# Side-chain replacements in a nanobody directed at a CdiA-CT RNase A domain

The target was the bacterial CdiA-CT RNase A domain-containing protein from Nocardiopsaceae bacterium YIM 96095.

Target sequence: MGGHTLDRHVGKDVEWLRRRAERDDLPQASSFTDQRTAEIAISNSLARNQNRIDNWINDADDAGQLVISKDPAGGNVGPIVRRDGSVKDGRKVTIVLRKDPNSDTGYRVHTAYPDK

Starting nanobody, numbered sequentially along the chain: QVQLVESGGGLVQAGGSLRLSCAASGSSIILYVMGWYRQAPGKQREVVATSPFPGNEKYADSVKGRFTISRDNDKNTVDLQMNNLKPEDTADYYCRADSLLESSPEYDYWGQGTQVTVSS

Backbone model:
């Protein structure tokens, strides 16, 4: 369920996220509080950005990803742990989409995570 | 794994109405594109209506204005209200859940179908 994206970004505690940031040399790592929080945040963000997504899908010359960056989530959706060890509430969501002609919508979510 | 069970099919006279229901279990439908498809005898399966999330619905031209798809993420259901039915709407109707997430090995799930027959 949810593939690797949700496995990496759902239900991870602060210590797991801190170790991920160190291990992978990331400036930060974040996780949705739980699966339902992630589902709602992602679904609401996709719904809010439908015109942008439709334009991107219909642009046959654009083979790249679409990044919905730092879209307001309406509340805290999970922790963000920075390399310096500080913890912040993620109140935005970032979603990376890739085109997939086998899907009903022409795209799928590659990854999504809480953001600041 | 999502399991989908359709209901509400049957025999109806032309001009009549039916409401199909699809109940999902095993997983939430929130991150799925929910849809209704149909297949008449001797024809290929075709999309009837889809809903990736509340407030975003798409319909085949042949059913626009007559059919309404509605999803309820809290009840984990997706319904198809079919009004002003015509004999050409006669088909097996299938519910489908297609994942919005990259997933492996499976992206979509289908119900077993419910038969709709529209008599003249």
């Amino acid at each position: 369920m949810g593939g690797h994206t949700l496995d990496r970004h759902v239900g991870k505690d602060v210590e797991w996220l801190r170790r991920r940031a160190e291990r992978d040399d990331l400036p930060q790592a974040s996780s949705f509080t739980d699966q339902r929080t992630a589902e709602i945040a992602i679904s609401n963000s996709l719904a809010r950005n439908q015109n942008r997504i439709d334009n991107w899908i219909n642009d046959a010359d654009d083979a790249g990803q679409l990044v919905i960056s730092k879209d307001p989530a309406g509340g805290n959706v999970g922790p963000i742990v920075r390399r310096d060890g500080s913890v912040k509430d993620g109140r935005k969501v970032t979603i990376v989409l890739r085109k997939d002609p086998n899907s009903d919508t022409g795209y799928r979510v590659h990854t999504a995570y809480p953001d600041k | 794994q999502v399991q989908l069970v359709e209901s509400g099919g049957g025999l109806v006279q032309a001009g009549g109405s039916l409401r199909l229901s699809c109940a999902a279990s095993g997983s939430s439908i929130i991150l799925y594109v929910m849809g209704w498809y149909r297949q008449a005898p001797g024809k290929q399966r075709e999309v009837v209506a889809t809903s990736p999330f509340p407030g975003n619905e798409k319909y085949a031209d042949s059913v626009k204005g007559r059919f309404t798809i509605s999803r309820d993420n809290d009840k984990n259901t997706v319904d198809l209200q079919m009004n002003n039915l015509k004999p050409e709407d006669t088909a097996d109707y299938y519910c489908r859940a297609d994942s919005l997430l990259e997933s492996s090995p499976e992206y979509d799930y289908w119900g077993q179908g419910t038969q709709v027959t529209v008599s003249s």

All structures and binding effects described here were computed; none were measured.

## Round 1: Ile30Leu

With Ile30Leu in CDR1, the predicted interaction lost strength against the starting design, the initial parent sequence. Isoleucine had rested against Glu39 on a target helix. Leucine also reached the target's Ile40 and Ser43, but binder Leu101 lost contact with target Gly2. Touching more of the helix did not make a better interface.

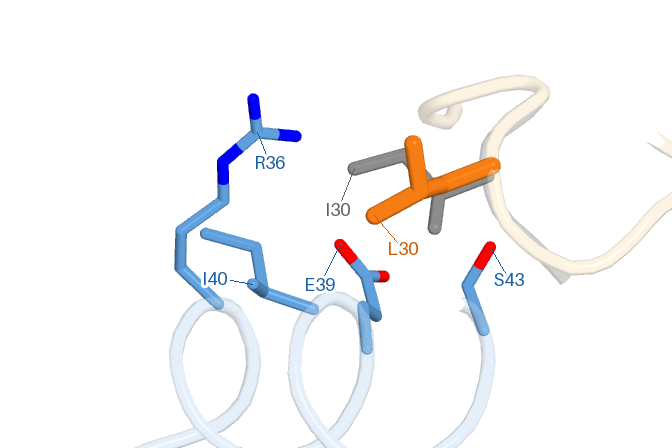
Ile30Leu beside target Glu39, Ile40 and Ser43, with the old side chain gray, the new one orange and target residues blue. In every panel, a dashed line is a polar contact in that particular model; a bond that most other predictions lack is treated as absent in the text.

## Round 2: Ser28Arg

Ser28Arg, also in CDR1, was predicted to reduce affinity sharply. Serine had only grazed target Glu39. Although arginine can pair with glutamate, the variant yielded no reliable model of the complex, so the cause remained uncertain.

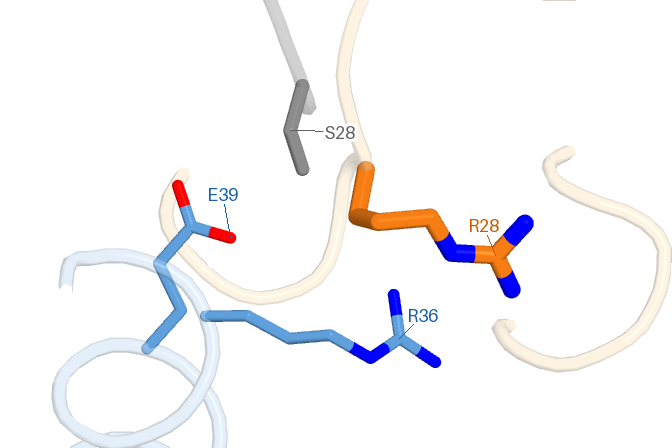
Ser28Arg with target Arg36 and Glu39.

## Round 3: Ser99Glu

Ser99Glu in CDR3 was flagged for a large predicted affinity loss. The serine's backbone had formed a hydrogen bond to target Arg108. No dependable pose emerged with glutamate, whose length or charge may have disturbed this close approach.

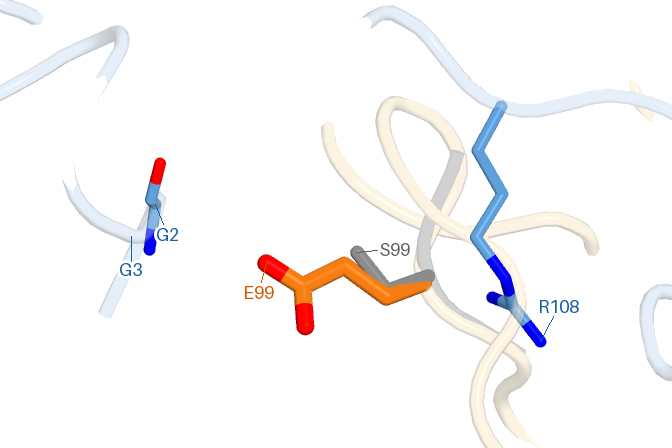
Ser99Glu overlaid on the parent's pose, near target Gly2, Gly3 and Arg108.

## Round 4: Leu100Ser

Leu100Ser in CDR3 greatly weakened the modelled interaction. Leucine had lain against target Tyr107 while its backbone bonded to that of target Val109. The serine variant could not be placed with confidence, suggesting that the backbone pairing needed support from a substantial nonpolar side chain.

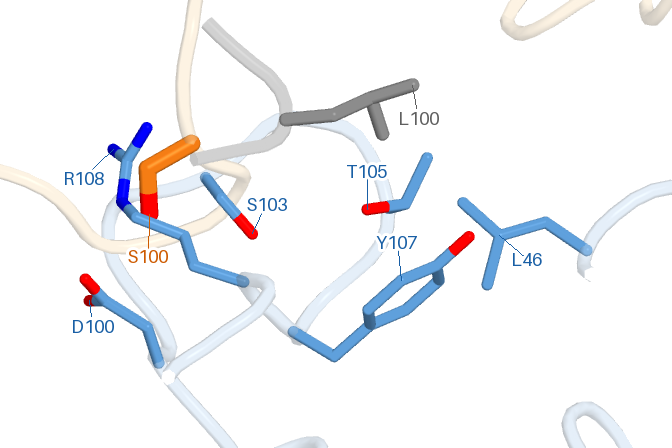
Leu100Ser overlaid on the parent's pose, near target Leu46, Tyr107 and Arg108.

## Round 5: Glu102Asp

Glu102Asp in CDR3 was a strongly affinity-reducing replacement in the prediction. Aspartate preserved the backbone pairing with target Val109 and the hydrogen bond to target His110, but lost glutamate's packing against Arg108 and His110. Elsewhere, binder Ser28 gained a hydrogen bond to target Glu39, while binder Val33, Asn56 and Tyr107 lost contacts. With the charge unchanged, the missing methylene group implicated reach and packing.

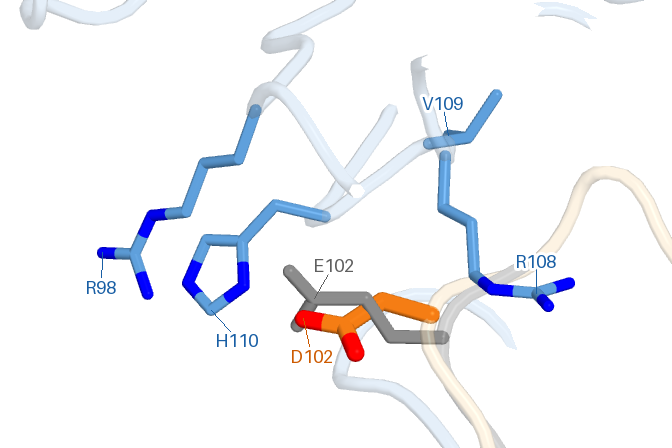
Glu102Asp with target Arg98, Arg108, Val109 and His110.

## Round 6: Ser28Lys

The prediction for Ser28Lys pointed to a large affinity loss. Like serine, lysine merely brushed target Glu39, and it formed no salt bridge. Binder Ile30 and Pro52 gained packing, while Leu101 lost its contact with target Gly2. These shifts did not account for so large a decline.

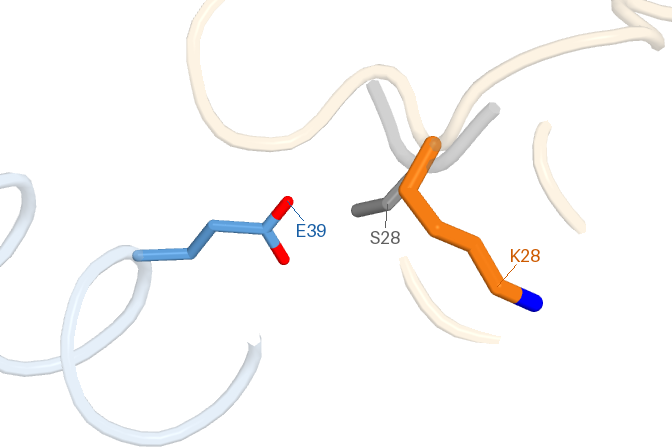
Ser28Lys with target Glu39.

## Round 7: Leu101Thr

With Leu101Thr in CDR3, the computed interaction fell far below that of the parent sequence. Leucine had nestled against the target's Gly2, Leu6 and Val109. The variant had no trustworthy pose; the shorter, more polar threonine probably covered this hydrophobic patch poorly.

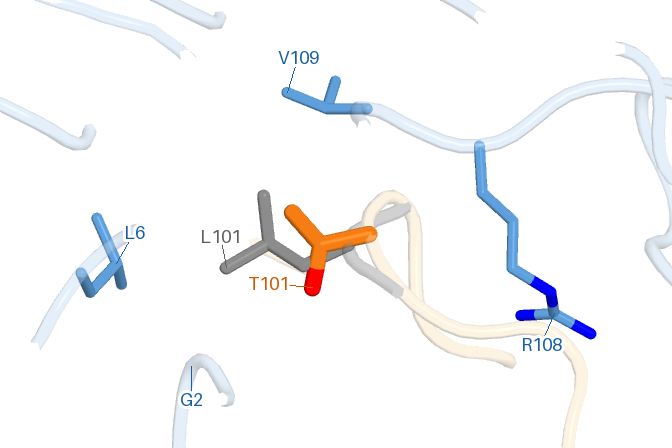
Leu101Thr overlaid on the parent's pose, near target Gly2, Leu6 and Val109.

## Round 8: Pro52Leu

Pro52Leu in CDR2 was predicted to enhance affinity, and the variant became the parent sequence. Proline had scarcely reached Thr105 in a target loop, whereas leucine packed against it, a plausible source of the gain. Binder Ser28 also acquired a hydrogen bond to target Glu39, while binder Asn56 lost one to target Gln50.

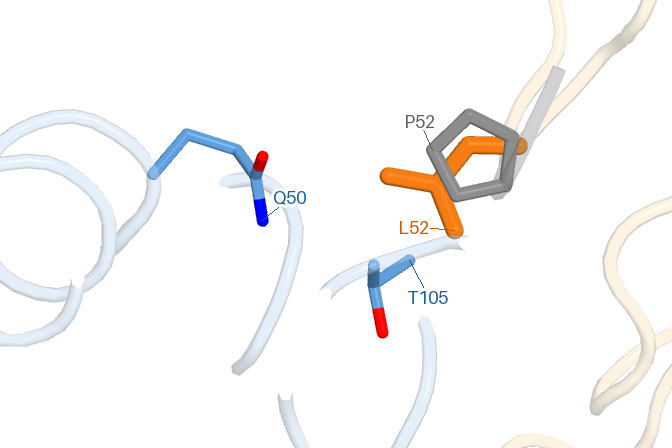
Pro52Leu with target Gln50 and Thr105.

## Round 9: Phe53Val

Phe53Val in CDR2 registered as a predicted affinity loss. The aromatic ring had spanned the target helix at Ser43, Leu46, Ala47 and Gln50; valine reached only Ala47. Binder Asn56 recovered its bond to Gln50, but binder Val33 and Leu52 lost their packing. This surface appeared to need a broad side chain.

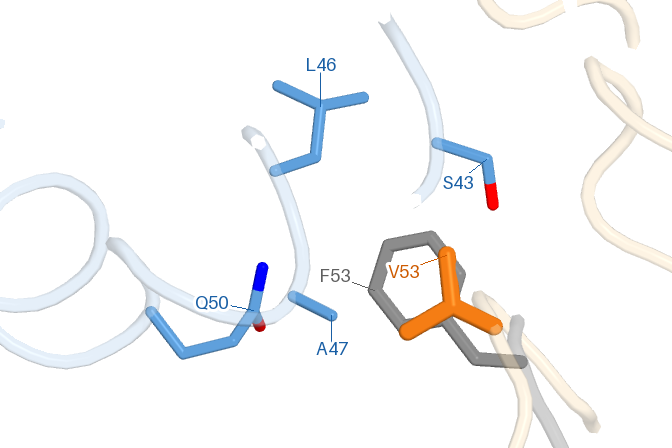
Phe53Val with target Ser43, Leu46, Ala47 and Gln50.

## Round 10: Leu101Arg

Leu101Arg cost the modelled interaction much of its strength. In this parent, leucine contacted the target's Met1, Leu6 and Val109, while arginine left the binding pose unresolved. Together with the threonine result, this suggested that the patch required hydrophobic character, for which length alone was no substitute.

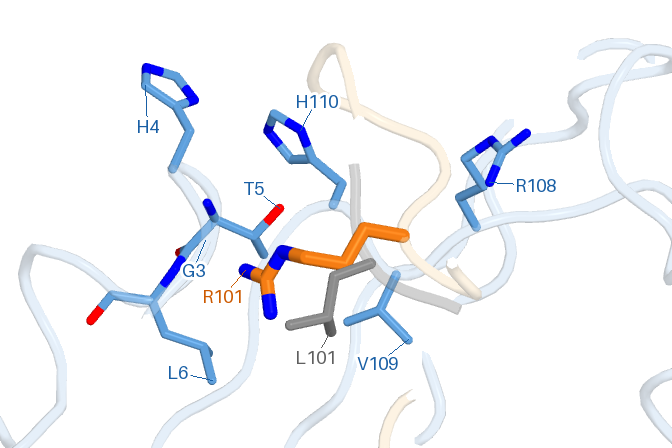
Leu101Arg overlaid on the parent's pose, near target His4, Leu6 and Val109.

## Round 11: Leu52Val

Leu52Val was computed to reduce affinity, so leucine stayed. Valine still packed against target Thr105, but the hydrogen bond from binder Ser28 to target Glu39 disappeared. Leucine's advantage over both proline and valine suggested that its longer reach helped seat the nanobody.

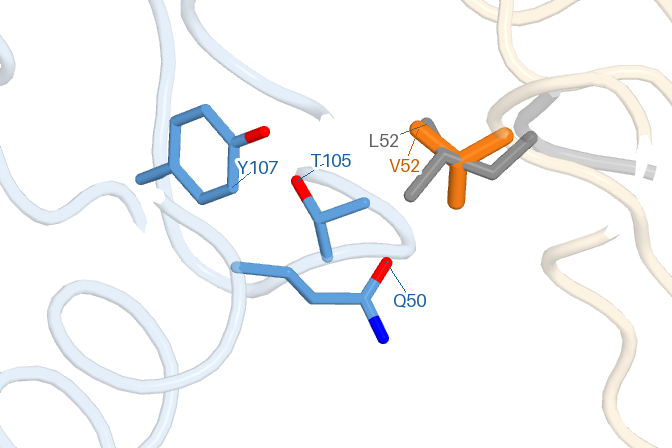
Leu52Val with target Gln50, Thr105 and Tyr107.

## Round 12: Leu31Phe

Leu31Phe in CDR1 was flagged for a steep drop in predicted affinity. Leucine had fitted against the target's Met1, Glu39, Ile42 and Ser43. No convincing complex was obtained with phenylalanine, whose rigid ring may have been too bulky for this site.

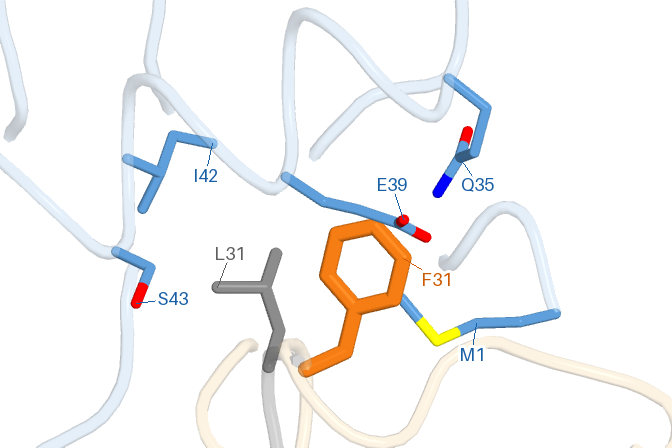
Leu31Phe overlaid on the parent's pose, near target Met1, Glu39, Ile42 and Ser43.

## Round 13: Asn56Tyr

With Asn56Tyr in CDR2, the predicted interaction kept about the strength of the parent sequence, and the replacement was not adopted. Asparagine had only skimmed target Gln50; tyrosine packed against it and hydrogen-bonded to the backbone of target Ala47. Binder Leu101, however, lost contact with target Leu6, perhaps offsetting these additions.

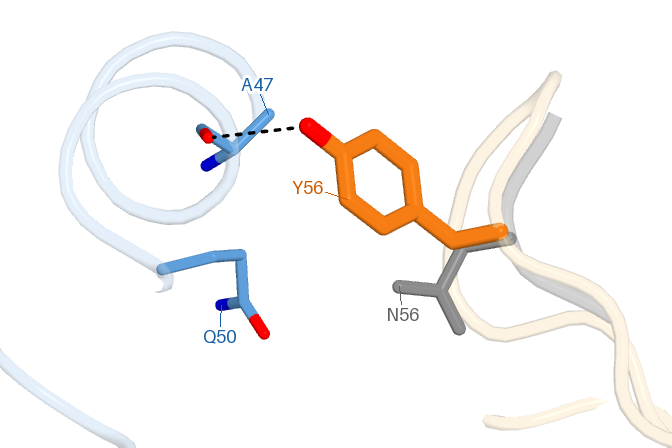
Asn56Tyr with target Ala47 and Gln50.

## Round 14: Ser28Tyr

Ser28Tyr was predicted to reduce affinity greatly. Serine's hydrogen bond to target Glu39 gave way to glancing contacts with Arg36 and Glu39, although binder Ile30 gained packing against target Ser43. Arginine, lysine and tyrosine had all fared poorly here, suggesting a preference for a small side chain.

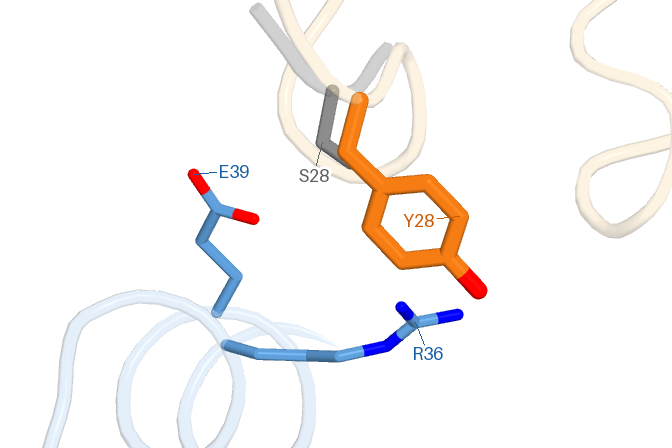
Ser28Tyr with target Arg36 and Glu39.

## Round 15: Glu106Gln

Glu106Gln in CDR3 registered as a predicted affinity gain and was carried forward alongside Leu52. Neither side chain made a persistent contact with the target, so contacts offered no explanation. Removing the negative charge may have altered the loop's conformation or its longer-range electrostatics.

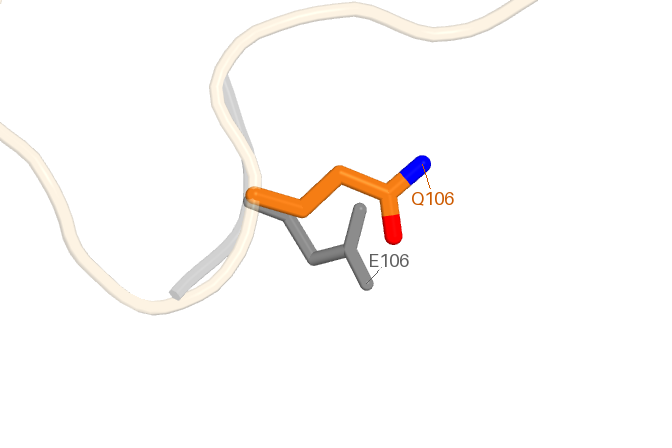
Glu106Gln, with no target residue near enough to be drawn.

## Round 16: Asp98Glu

Asp98Glu in CDR3 strengthened the modelled interaction and joined the parent sequence. Glutamate retained the salt bridge to target Arg108 and the hydrogen bond to the backbone of target Asp104, and extended its packing from Asp104 to Ser103. It remained near the like charge of Asp104, and binder Val33 and Glu102 each lost a packing contact. The extra methylene group may have let the acid fit this loop more comfortably.

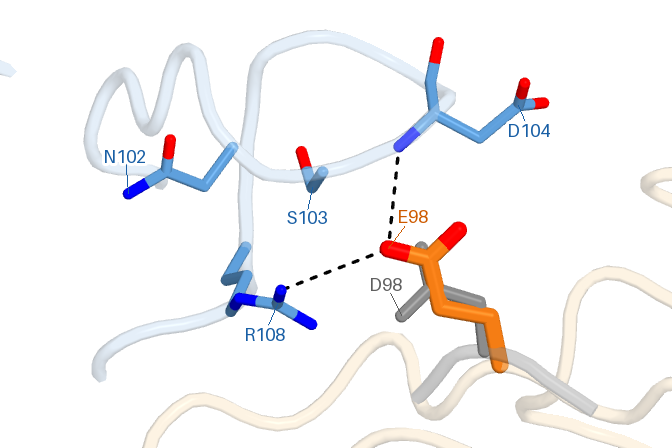
Asp98Glu with target Ser103, Asp104 and Arg108.

## Round 17: Leu100Gly

Leu100Gly was computed to be strongly affinity-reducing and was discarded. Glycine removed the side chain that had lain against target Tyr107, and the complex could no longer be modelled reliably. As with serine, a backbone capable of pairing with target Val109 seemed insufficient without leucine's packing.

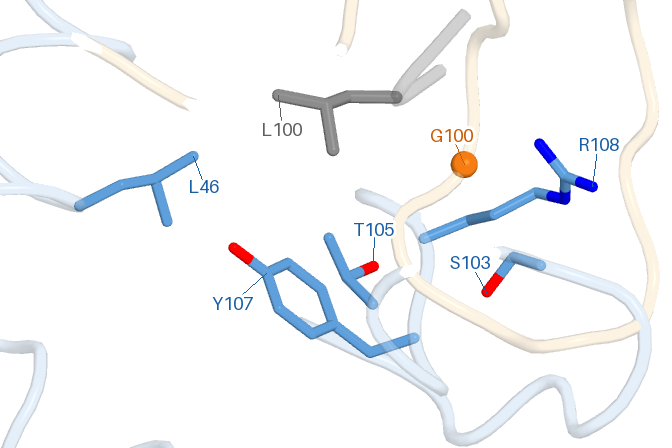
Leu100Gly overlaid on the parent's pose, near target Leu46, Tyr107 and Arg108.

## The resulting design

The best design combined Pro52Leu, Asp98Glu and Glu106Gln. It was predicted to bind far better than the starting nanobody, with a confidently modelled interface.

Final sequence: QVQLVESGGGLVQAGGSLRLSCAASGSSIILYVMGWYRQAPGKQREVVATSLFPGNEKYADSVKGRFTISRDNDKNTVDLQMNNLKPEDTADYYCRAESLLESSPQYDYWGQGTQVTVSS

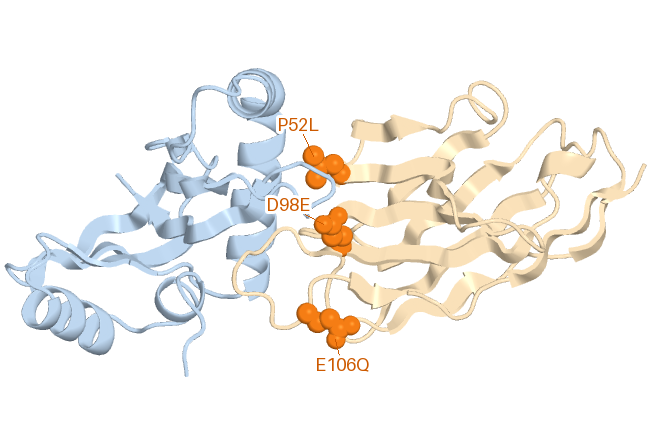
The final complex, with the target pale blue, the binder pale orange and the side chains that differ from the start as orange spheres.

## What the predictions favored

The predictions favored a CDR3 that paired with the target strand at Val109 and supported that pairing with side chains. Binder Leu100 and Leu101 supplied hydrophobic contact with target Tyr107, Leu6 and Val109. On either side, glutamate was preferred to aspartate: binder Glu98 formed a salt bridge with target Arg108, and binder Glu102 engaged target Arg98 and His110. Serine was preferred to glutamate at binder position 99, and neutral glutamine to glutamate at 106.

Along the target helix, the favored binder residues were a small hydrogen-bonding serine at 28, isoleucine at 30, leucine at 31 and a broad phenylalanine at 53. Binder Leu52 covered target Thr105, and framework Asp74, never varied, paired with target Arg36.

The replacements to avoid were large side chains at binder position 28, an aromatic ring at 31, shorter side chains at 52, 53, 98, 100 or 102, and polar or charged residues in place of the CDR3 leucines. Additional contacts alone did not ensure a predicted gain.